The target was a bacterial YkgJ family cysteine cluster protein.

Target sequence: MFNKHSAKSGRKQAKRQKDEKREKNPCEKCIPAKCCMYFSIEIDEPEDEGDYDDLLWIIAHKDVEIYVNDDKWYLMVQTPCRFYDPVRGCLIYPRRPRICREHRLEECEFDEDYGFDLHFHSFEELDRYIRNNT

Starting nanobody (VHH), numbered sequentially along the chain: EVQLVESGGGQVETGGSLRLSCQASGSIYSPSYMAWFRQRPGKEREFVATIISTGGTITYGSSVKGRFTISRDNAKSTVYLQMNSLKPEDTAVYYCYALLGFRDSWGQGTQVTVSS

Co-folded model of the target and the binder:
Amino acid sequence: MFNKHSAKSGRKQAKRQKDEKREKNPCEKCIPAKCCMYFSIEIDEPEDEGDYDDLLWIIAHKDVEIYVNDDKWYLMVQTPCRFYDPVRGCLIYPRRPRICREHRLEECEFDEDYGFDLHFHSFEELDRYIRNNT
Amino acid sequence: EVQLVESGGGQVETGGSLRLSCQASGSIYSPSYMAWFRQRPGKEREFVATIISTGGTITYGSSVKGRFTISRDNAKSTVYLQMNSLKPEDTAVYYCYALLGFRDSWGQGTQVTVSS
Repeated sequence: MFNKHSAKSGRKQAKRQKDEKREKNPCEKCIPAKCCMYFSIEIDEPEDEGDYDDLLWIIAHKDVEIYVNDDKWYLMVQTPCRFYDPVRGCLIYPRRPRICREHRLEECEFDEDYGFDLHFHSFEELDRYIRNNT
Repeated sequence: EVQLVESGGGQVETGGSLRLSCQASGSIYSPSYMAWFRQRPGKEREFVATIISTGGTITYGSSVKGRFTISRDNAKSTVYLQMNSLKPEDTAVYYCYALLGFRDSWGQGTQVTVSS
């Protein structure tokens, strides 16, 4: 399951008047749009040495991180969406995939207060964790 | 936490050039996204340029395109902003920005003043 992580787990709210057409792209003001710079996938919690070794292999790749939130493990890839433009925002805003449409705009304007239980930014961090906890 | 240190600001006459540097430290990884923003007197902070490590994508704000050039040295975790053909309206505090994972960092800024 793909996950756009946000500190508040919010929801998008953009109703105003009766005009349902969103002619302006609200993401044009969210610069840089952090939610367009990554994606996350929930992964199985590692249970044995082999599982942890697989995670070491994964995080050996550039721009890959692993984090734990609410006892769920996630793989995160830091990669910009091909339709994100730093000046114009999302170039396909009316045709965004469901995960983007469900993402709340207010979360882009809040300071991040990410309370991850664990967060591994690198191979060395995960390797150190494994050594200290096995 | 990534620490960002800008340098290279100063005063220059219209038509002159300056080169800003921003070095990232406090992490052994190069940030995936590094950028320059600026805040002109009495204005909100605005986007200037960005360079993304994946694919090397470079984007400029319309007011600086053709005059400014962003580049990076990944080995030094440093991003540069070459500013040519400077105008008085380029006078601003220039901020370096980096995103590593979910955490962003801003530098303290460096003043650029372009005199007539």

All structures and binding outcomes here were predictions drawn from a modelled interface, not measurements.

## Mutant 1

The paired mutations p.Tyr33Gly/p.Leu100Tyr, in the binder's CDR1 and CDR3, were predicted to weaken binding. One removed an aromatic side chain and the other added one in a different loop. Neither the starting nanobody nor the mutant could be placed reliably on the target, so contacts offered no explanation. The starting sequence remained the baseline, the best design so far.

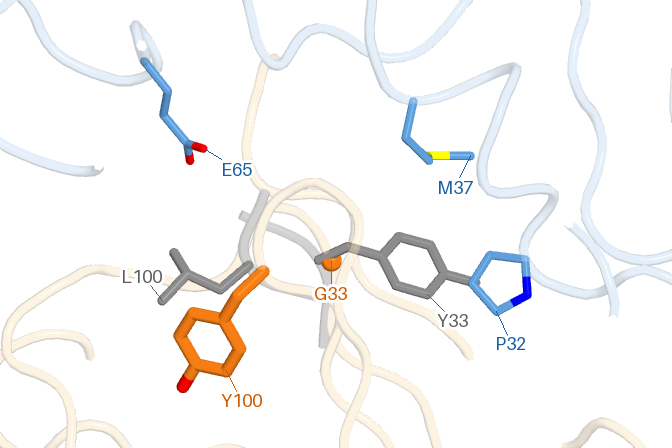
Close-up of p.Tyr33Gly/p.Leu100Tyr with target Pro32, Met37 and Glu65, showing old side chains in gray, new ones in orange and target residues in blue. Throughout, dashed lines are the polar contacts of just the one model drawn; only those that persist from model to model count as bonds in the text.

## Mutant 2

With p.Tyr33Leu/p.Tyr97Gln, computed binding went down. Two binder rings were lost, one in CDR1 to a branched aliphatic group and one in CDR3 to a polar amide. The model again found no dependable binding mode, and the effects of the two mutations could not be separated. Neither was kept.

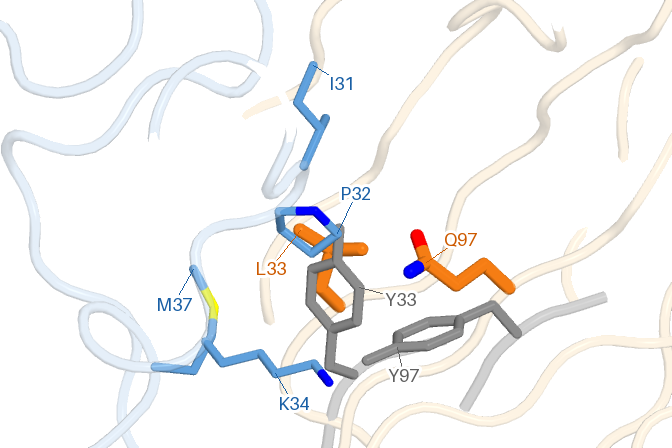
Close-up of p.Tyr33Leu/p.Tyr97Gln with target Ile31, Pro32, Lys34 and Met37.

## Mutant 3

The single mutation p.Tyr33Arg made the nanobody less likely to bind, by the model. A long, positively charged side chain was evidently a poor substitute for this CDR1 ring, although the placement was too uncertain to show why. The baseline stayed the same.

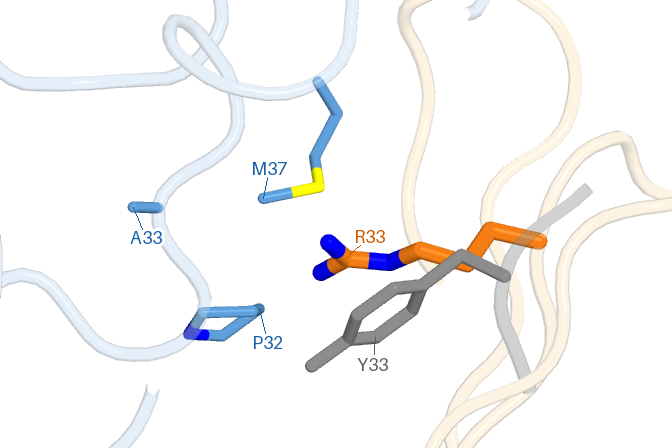
Close-up of p.Tyr33Arg with target Pro32, Ala33 and Met37.

## Mutant 4

The CDR3 pair p.Leu99Met/p.Phe102Tyr was predicted to weaken binding. Both were conservative mutations, one exchanging a branched hydrophobic chain for a flexible one and the other adding a hydroxyl to a ring. With no trustworthy complex before or after, the loss could not be traced to a contact, and the pair was dropped.

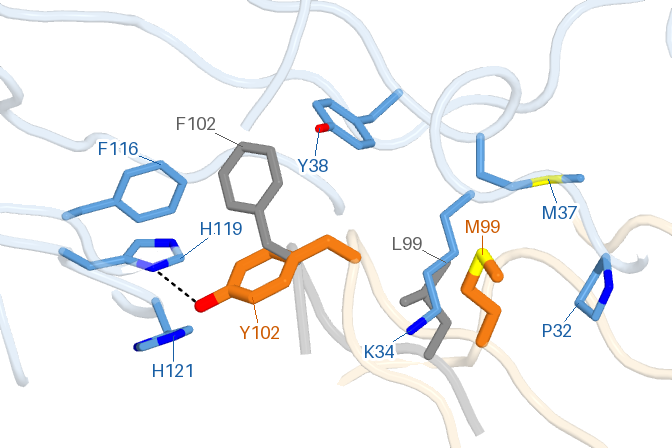
Close-up of p.Leu99Met/p.Phe102Tyr with target residues including Lys34, Met37, Tyr38 and Phe116.

## Mutant 5

With p.Tyr33Phe, the modelled interface improved. The nanobody now took up a well-defined position, in which its Phe33 rested against target Pro32 and the helix residue Met37.

Phenylalanine is tyrosine without the hydroxyl. Proline and methionine side chains offer a ring good nonpolar contact but little hydrogen bonding, so removing the hydroxyl probably avoided the cost of burying an unpaired polar group. Such a patch would also be a poor home for the arginine tried earlier. This mutant became the baseline.

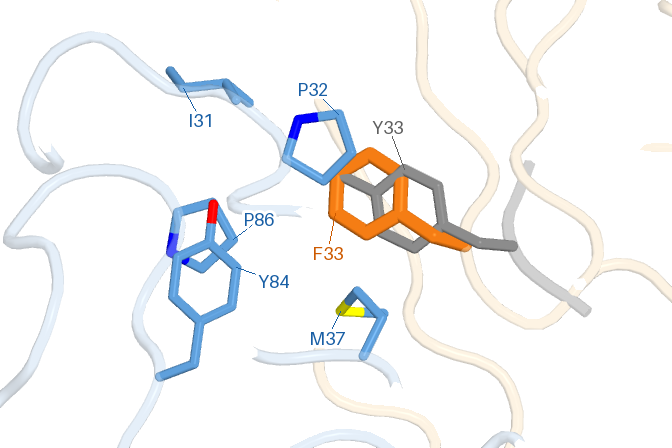
Close-up of p.Tyr33Phe with target Ile31, Pro32, Met37, Tyr84 and Pro86.

## Mutant 6

Computed binding fell with p.Thr59Met in CDR2. The binder's Thr59 had sat against Pro86 and Val87 in a target loop, whereas the mutant could no longer be placed with confidence. Methionine is hydrophobic like those neighbours, but its longer chain may not have fitted where the compact threonine did. Thr59 was retained.

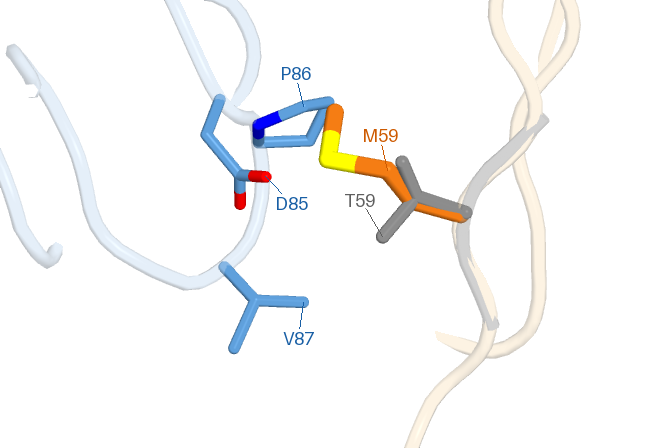
Close-up of p.Thr59Met, laid onto the earlier design's pose, with target Asp85, Pro86 and Val87.

## Mutant 7

The CDR1 pair p.Tyr29Asn/p.Ser32Val was predicted to strengthen binding. The binder's Tyr29 had leaned on target Ser122, and Asn29 had no consistent partner. Meanwhile, binder Ser32 had only grazed target Met37 and Gln78, but Val32 fitted snugly against both and also reached Pro80.

A small hydrophobic side chain suits a site lined by methionine and proline, which made valine a plausible source of the gain. Neither mutation was tested alone, however, so the credit belonged to the pair. Both entered the baseline.

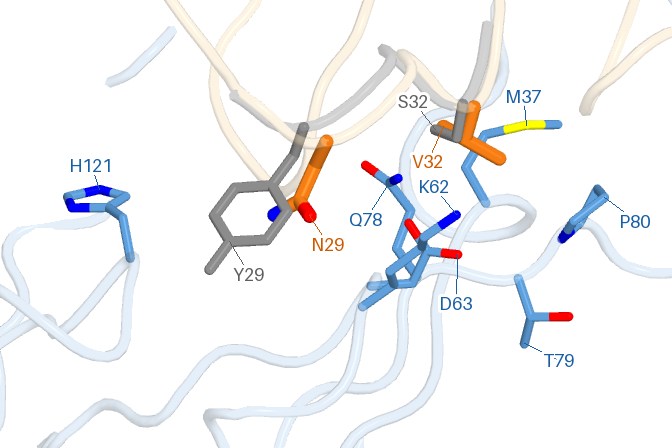
Close-up of p.Tyr29Asn/p.Ser32Val with target residues including Met37, Asp63, Gln78 and Pro80.

## Mutant 8

The modelled interface deteriorated sharply with p.Leu99Pro/p.Gly101Ile in CDR3. In the baseline, binder Leu99 lay against target Lys34 and Met37, and the backbone of binder Gly101 formed a hydrogen bond to target Gln78. The mutant had no reliable binding mode.

Proline restricts the backbone and lacks an amide hydrogen, while isoleucine disfavors many conformations open to glycine. Either could have distorted the loop, and both were discarded.

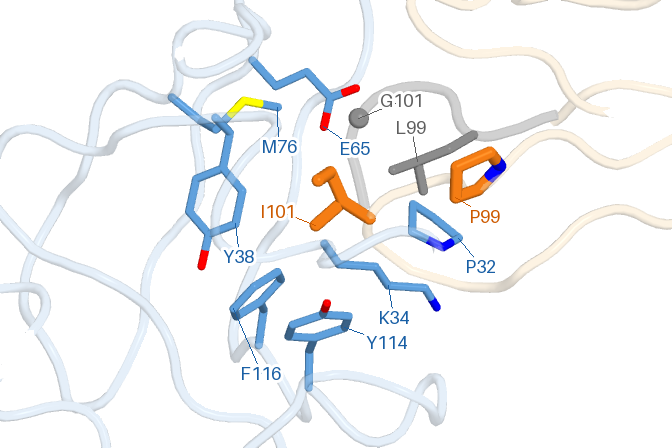
Close-up of p.Leu99Pro/p.Gly101Ile, laid onto the earlier design's pose, with target residues including Lys34, Tyr38, Glu65 and Met76.

## Mutant 9

After p.Thr50Phe in CDR2, the nanobody was far less likely to bind, by the model. The new ring touched target Pro86, just as the threonine had, but binder Val32 lost its contact with target Met37. The extra bulk gained no new partner and may have nudged the nanobody away from its fit around CDR1. The baseline kept Thr50.

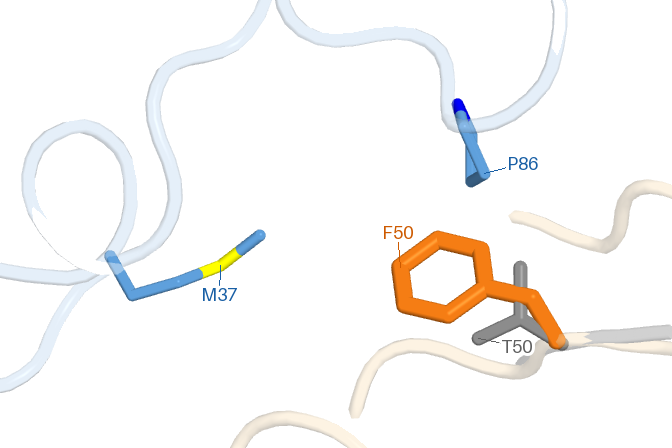
Close-up of p.Thr50Phe with target Met37 and Pro86.

## Mutant 10

The CDR1 mutation p.Ile28Ser left computed binding essentially unchanged. Neither isoleucine nor serine held a lasting contact with the target, consistent with a position outside the core of the interface. The neighbouring binder Asn29 gained a hydrogen bond to the backbone of target His121, but this brought no clear benefit. The mutation was not adopted at this step.

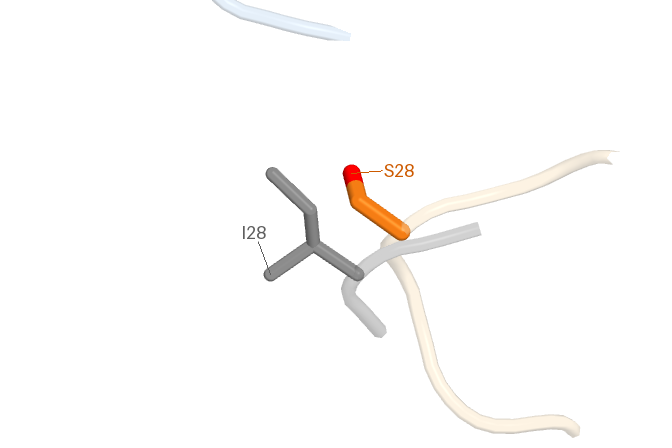
Close-up of p.Ile28Ser, with no target residue near enough to be drawn.

## Mutant 11

The CDR3 mutation p.Asp104Tyr was predicted to weaken binding greatly. The binder's Asp104 had nestled against target Lys34 and formed a salt bridge with it. Tyrosine, being uncharged, could not keep that bridge, and it only brushed target Lys34, Phe110 and Glu112.

Binder Leu99 picked up a contact with target Pro32, and binder Leu100 moved closer to target Gln78, but these did not compensate. The result suggested that the charge pairing mattered more than added surface, and Asp104 stayed.

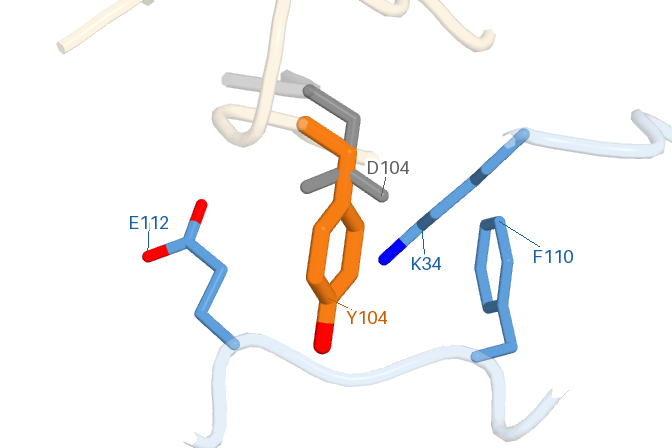
Close-up of p.Asp104Tyr with target Lys34, Phe110 and Glu112.

## Mutant 12

Computed binding went up with p.Leu100Val in CDR3. Both the old and new side chains made only glancing contact with target Gln78, so local packing did not explain the gain. The visible difference lay in CDR1, where binder Asn29 now formed a hydrogen bond to the backbone of target Asp63. The shorter, beta-branched valine may have let the loops settle differently. This mutant became the baseline.

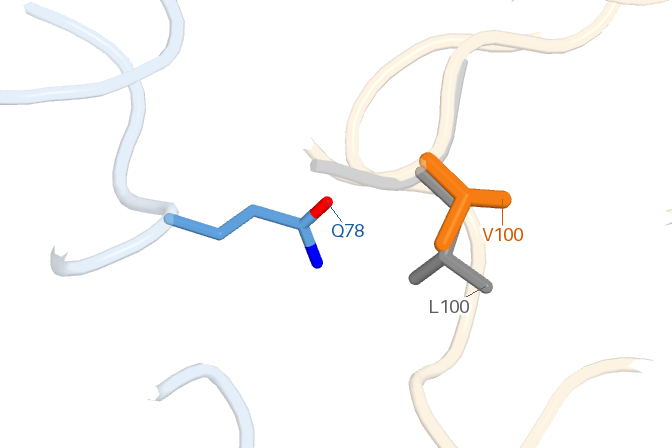
Close-up of p.Leu100Val with target Gln78.

## Mutant 13

With p.Phe102Leu in CDR3, the modelled interface deteriorated. The binder's Phe102 had occupied a largely aromatic pocket formed by target Tyr38, Tyr67, Met76, Tyr114, Phe116 and His119. Leucine still reached Tyr38, Tyr114 and Phe116, but lost the strand residues Tyr67, Met76 and His119. Hydrophobicity alone therefore seemed insufficient, with the pocket better filled by a broad, flat ring. Phe102 was retained.

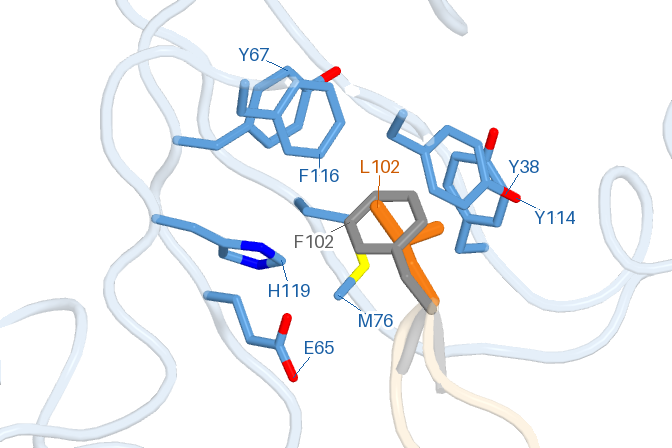
Close-up of p.Phe102Leu with target residues including Tyr38, Tyr67, Met76, Phe116 and His119.

## Mutant 14

The CDR1 mutation p.Phe33Trp made the nanobody much less likely to bind, by the model. Tryptophan kept the contacts with target Pro32 and Met37 and extended to Ala33 and Tyr84. However, the backbone of binder Ser30 lost its hydrogen bond to target Gln78, and binder Asn29 switched from the backbone of target Asp63 to that of His121.

The larger ring apparently made room for itself by displacing CDR1, so touching more of the target did not mean fitting it better. The baseline kept Phe33.

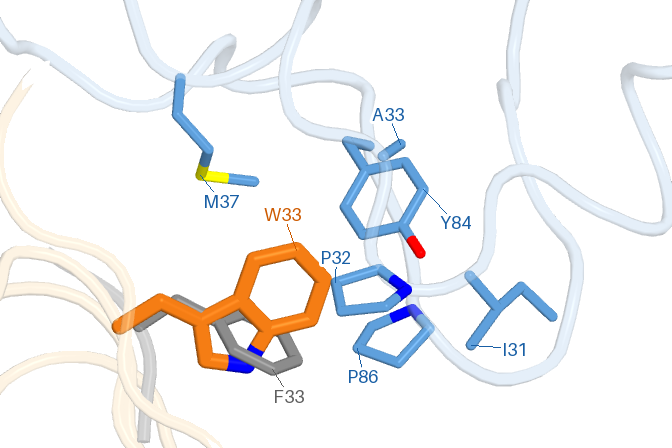
Close-up of p.Phe33Trp with target residues including Pro32, Ala33, Met37 and Tyr84.

## Mutant 15

Predicted binding held about level with p.Ile52Leu in CDR2. The binder's Ile52 had touched target Pro80 and Pro86, while leucine reached only Pro80. Elsewhere, binder Val32 gained a contact with target Thr79. The two side chains have the same size and similar hydrophobicity, and the small loss and gain may have cancelled. Ile52 stayed in the baseline.

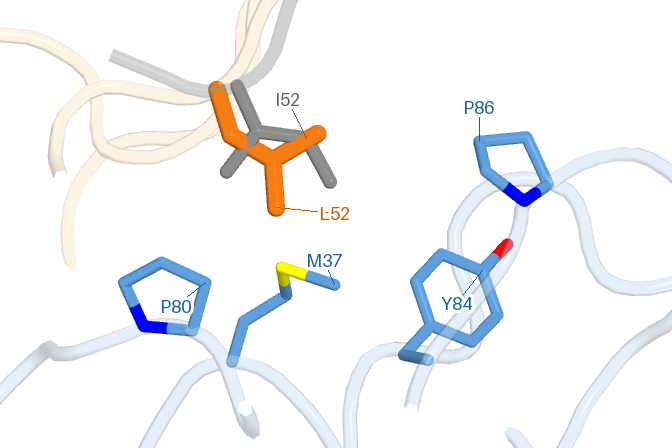
Close-up of p.Ile52Leu with target Met37, Pro80, Tyr84 and Pro86.

## Mutant 16

Computed binding dropped steeply with p.Val32Arg in CDR1. The binder's Val32 had sat among target Met37, Gln78 and Pro80. Arginine stayed against Gln78, hydrogen-bonded to its backbone and formed a salt bridge with target Asp63, but it gave up Met37 and Pro80.

The hydrogen bond from the binder's Ser30 backbone to target Gln78 also disappeared, as did the contact between binder Thr59 and target Val87, although framework Phe47 of the binder gained target Pro86. The new polar bonds probably could not repay the lost hydrophobic fit and the wider rearrangement. Val32 was kept.

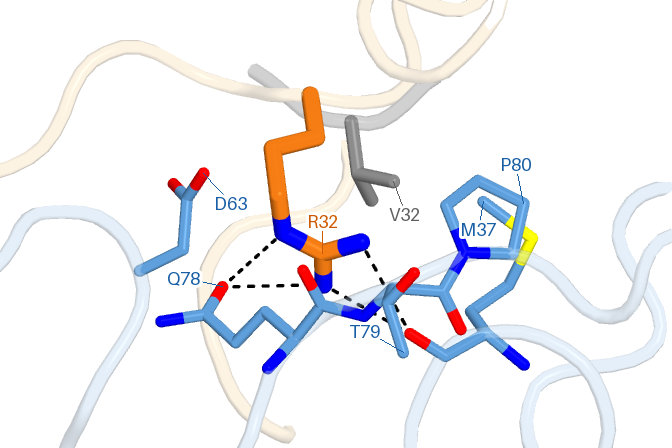
Close-up of p.Val32Arg with target Met37, Asp63, Gln78, Thr79 and Pro80.

## Mutant 17

Made on the baseline that now carried Val100, p.Ile28Ser was predicted to strengthen binding. The binder's Ile28 had skimmed target Ser122, and serine lightly touched both His121 and Ser122. Such faint contacts did not account for the gain, though a small polar residue may suit this edge of the interface.

The same mutation had been neutral alongside Leu100, suggesting either that its effect depended on the other loop or that the prediction varied at this peripheral site. This time it was carried forward.

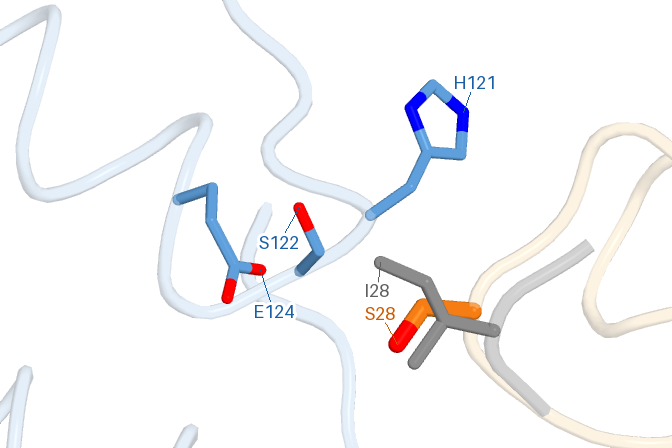
Close-up of p.Ile28Ser with target His121, Ser122 and Glu124.

## The resulting design

Mutant 17 was the best design overall, carrying p.Ile28Ser/p.Tyr29Asn/p.Ser32Val/p.Tyr33Phe/p.Leu100Val. By the model, it was far more likely to bind than the starting nanobody, and its interface was predicted with confidence.

Final sequence: EVQLVESGGGQVETGGSLRLSCQASGSSNSPVFMAWFRQRPGKEREFVATIISTGGTITYGSSVKGRFTISRDNAKSTVYLQMNSLKPEDTAVYYCYALVGFRDSWGQGTQVTVSS

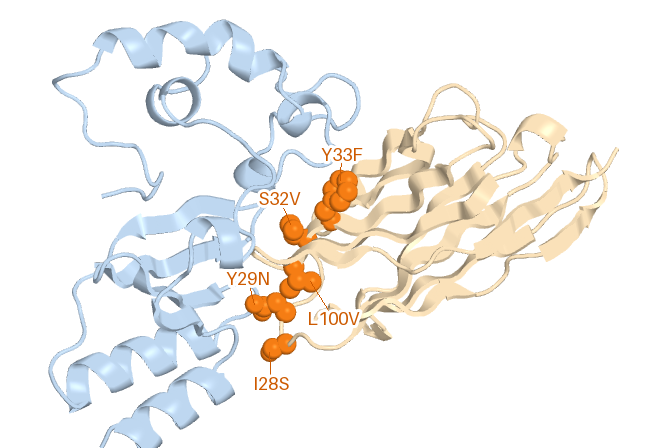
The whole final complex, with the target in pale blue, the binder in pale orange and the side chains that differ from the start as orange spheres.

## What the predictions favored

The predictions favored closely sized hydrophobic side chains around target Pro32 and Met37. At binder position 33, phenylalanine did better than tyrosine, arginine or tryptophan. At position 32, compact valine, lying against target Met37, Gln78 and Pro80, was much preferred to arginine. In CDR3, the model favored the ring of Phe102 in the pocket of target Tyr38, Tyr67, Met76, Phe116 and His119, and the negative charge of Asp104 beside target Lys34.

Loop shape also appeared to matter. The backbones of binder Ser30 and Gly101 both hydrogen-bonded to target Gln78, binder Asn29 bonded to the backbone of target Asp63, and binder Leu99 covered target Lys34 and Met37. Valine at 100 and, less certainly, serine at 28 were favored despite little direct contact.

Along the target loop bearing Pro86 and Val87, the model preferred small threonines at binder positions 50 and 59, while position 52, beside target Pro80, accepted isoleucine or leucine. Binder Phe37 and Phe47 against target Ile31, Tyr97 against target Pro32 and Arg103 against target His121 rounded out the interface, but none was mutated alone.

The changes to avoid, by these predictions, were extra bulk at binder positions 33, 50 and 59, a long charged side chain at 32 or 33, loss of the ring at 102 or the acid at 104, and the combination of proline at 99 with isoleucine at 101.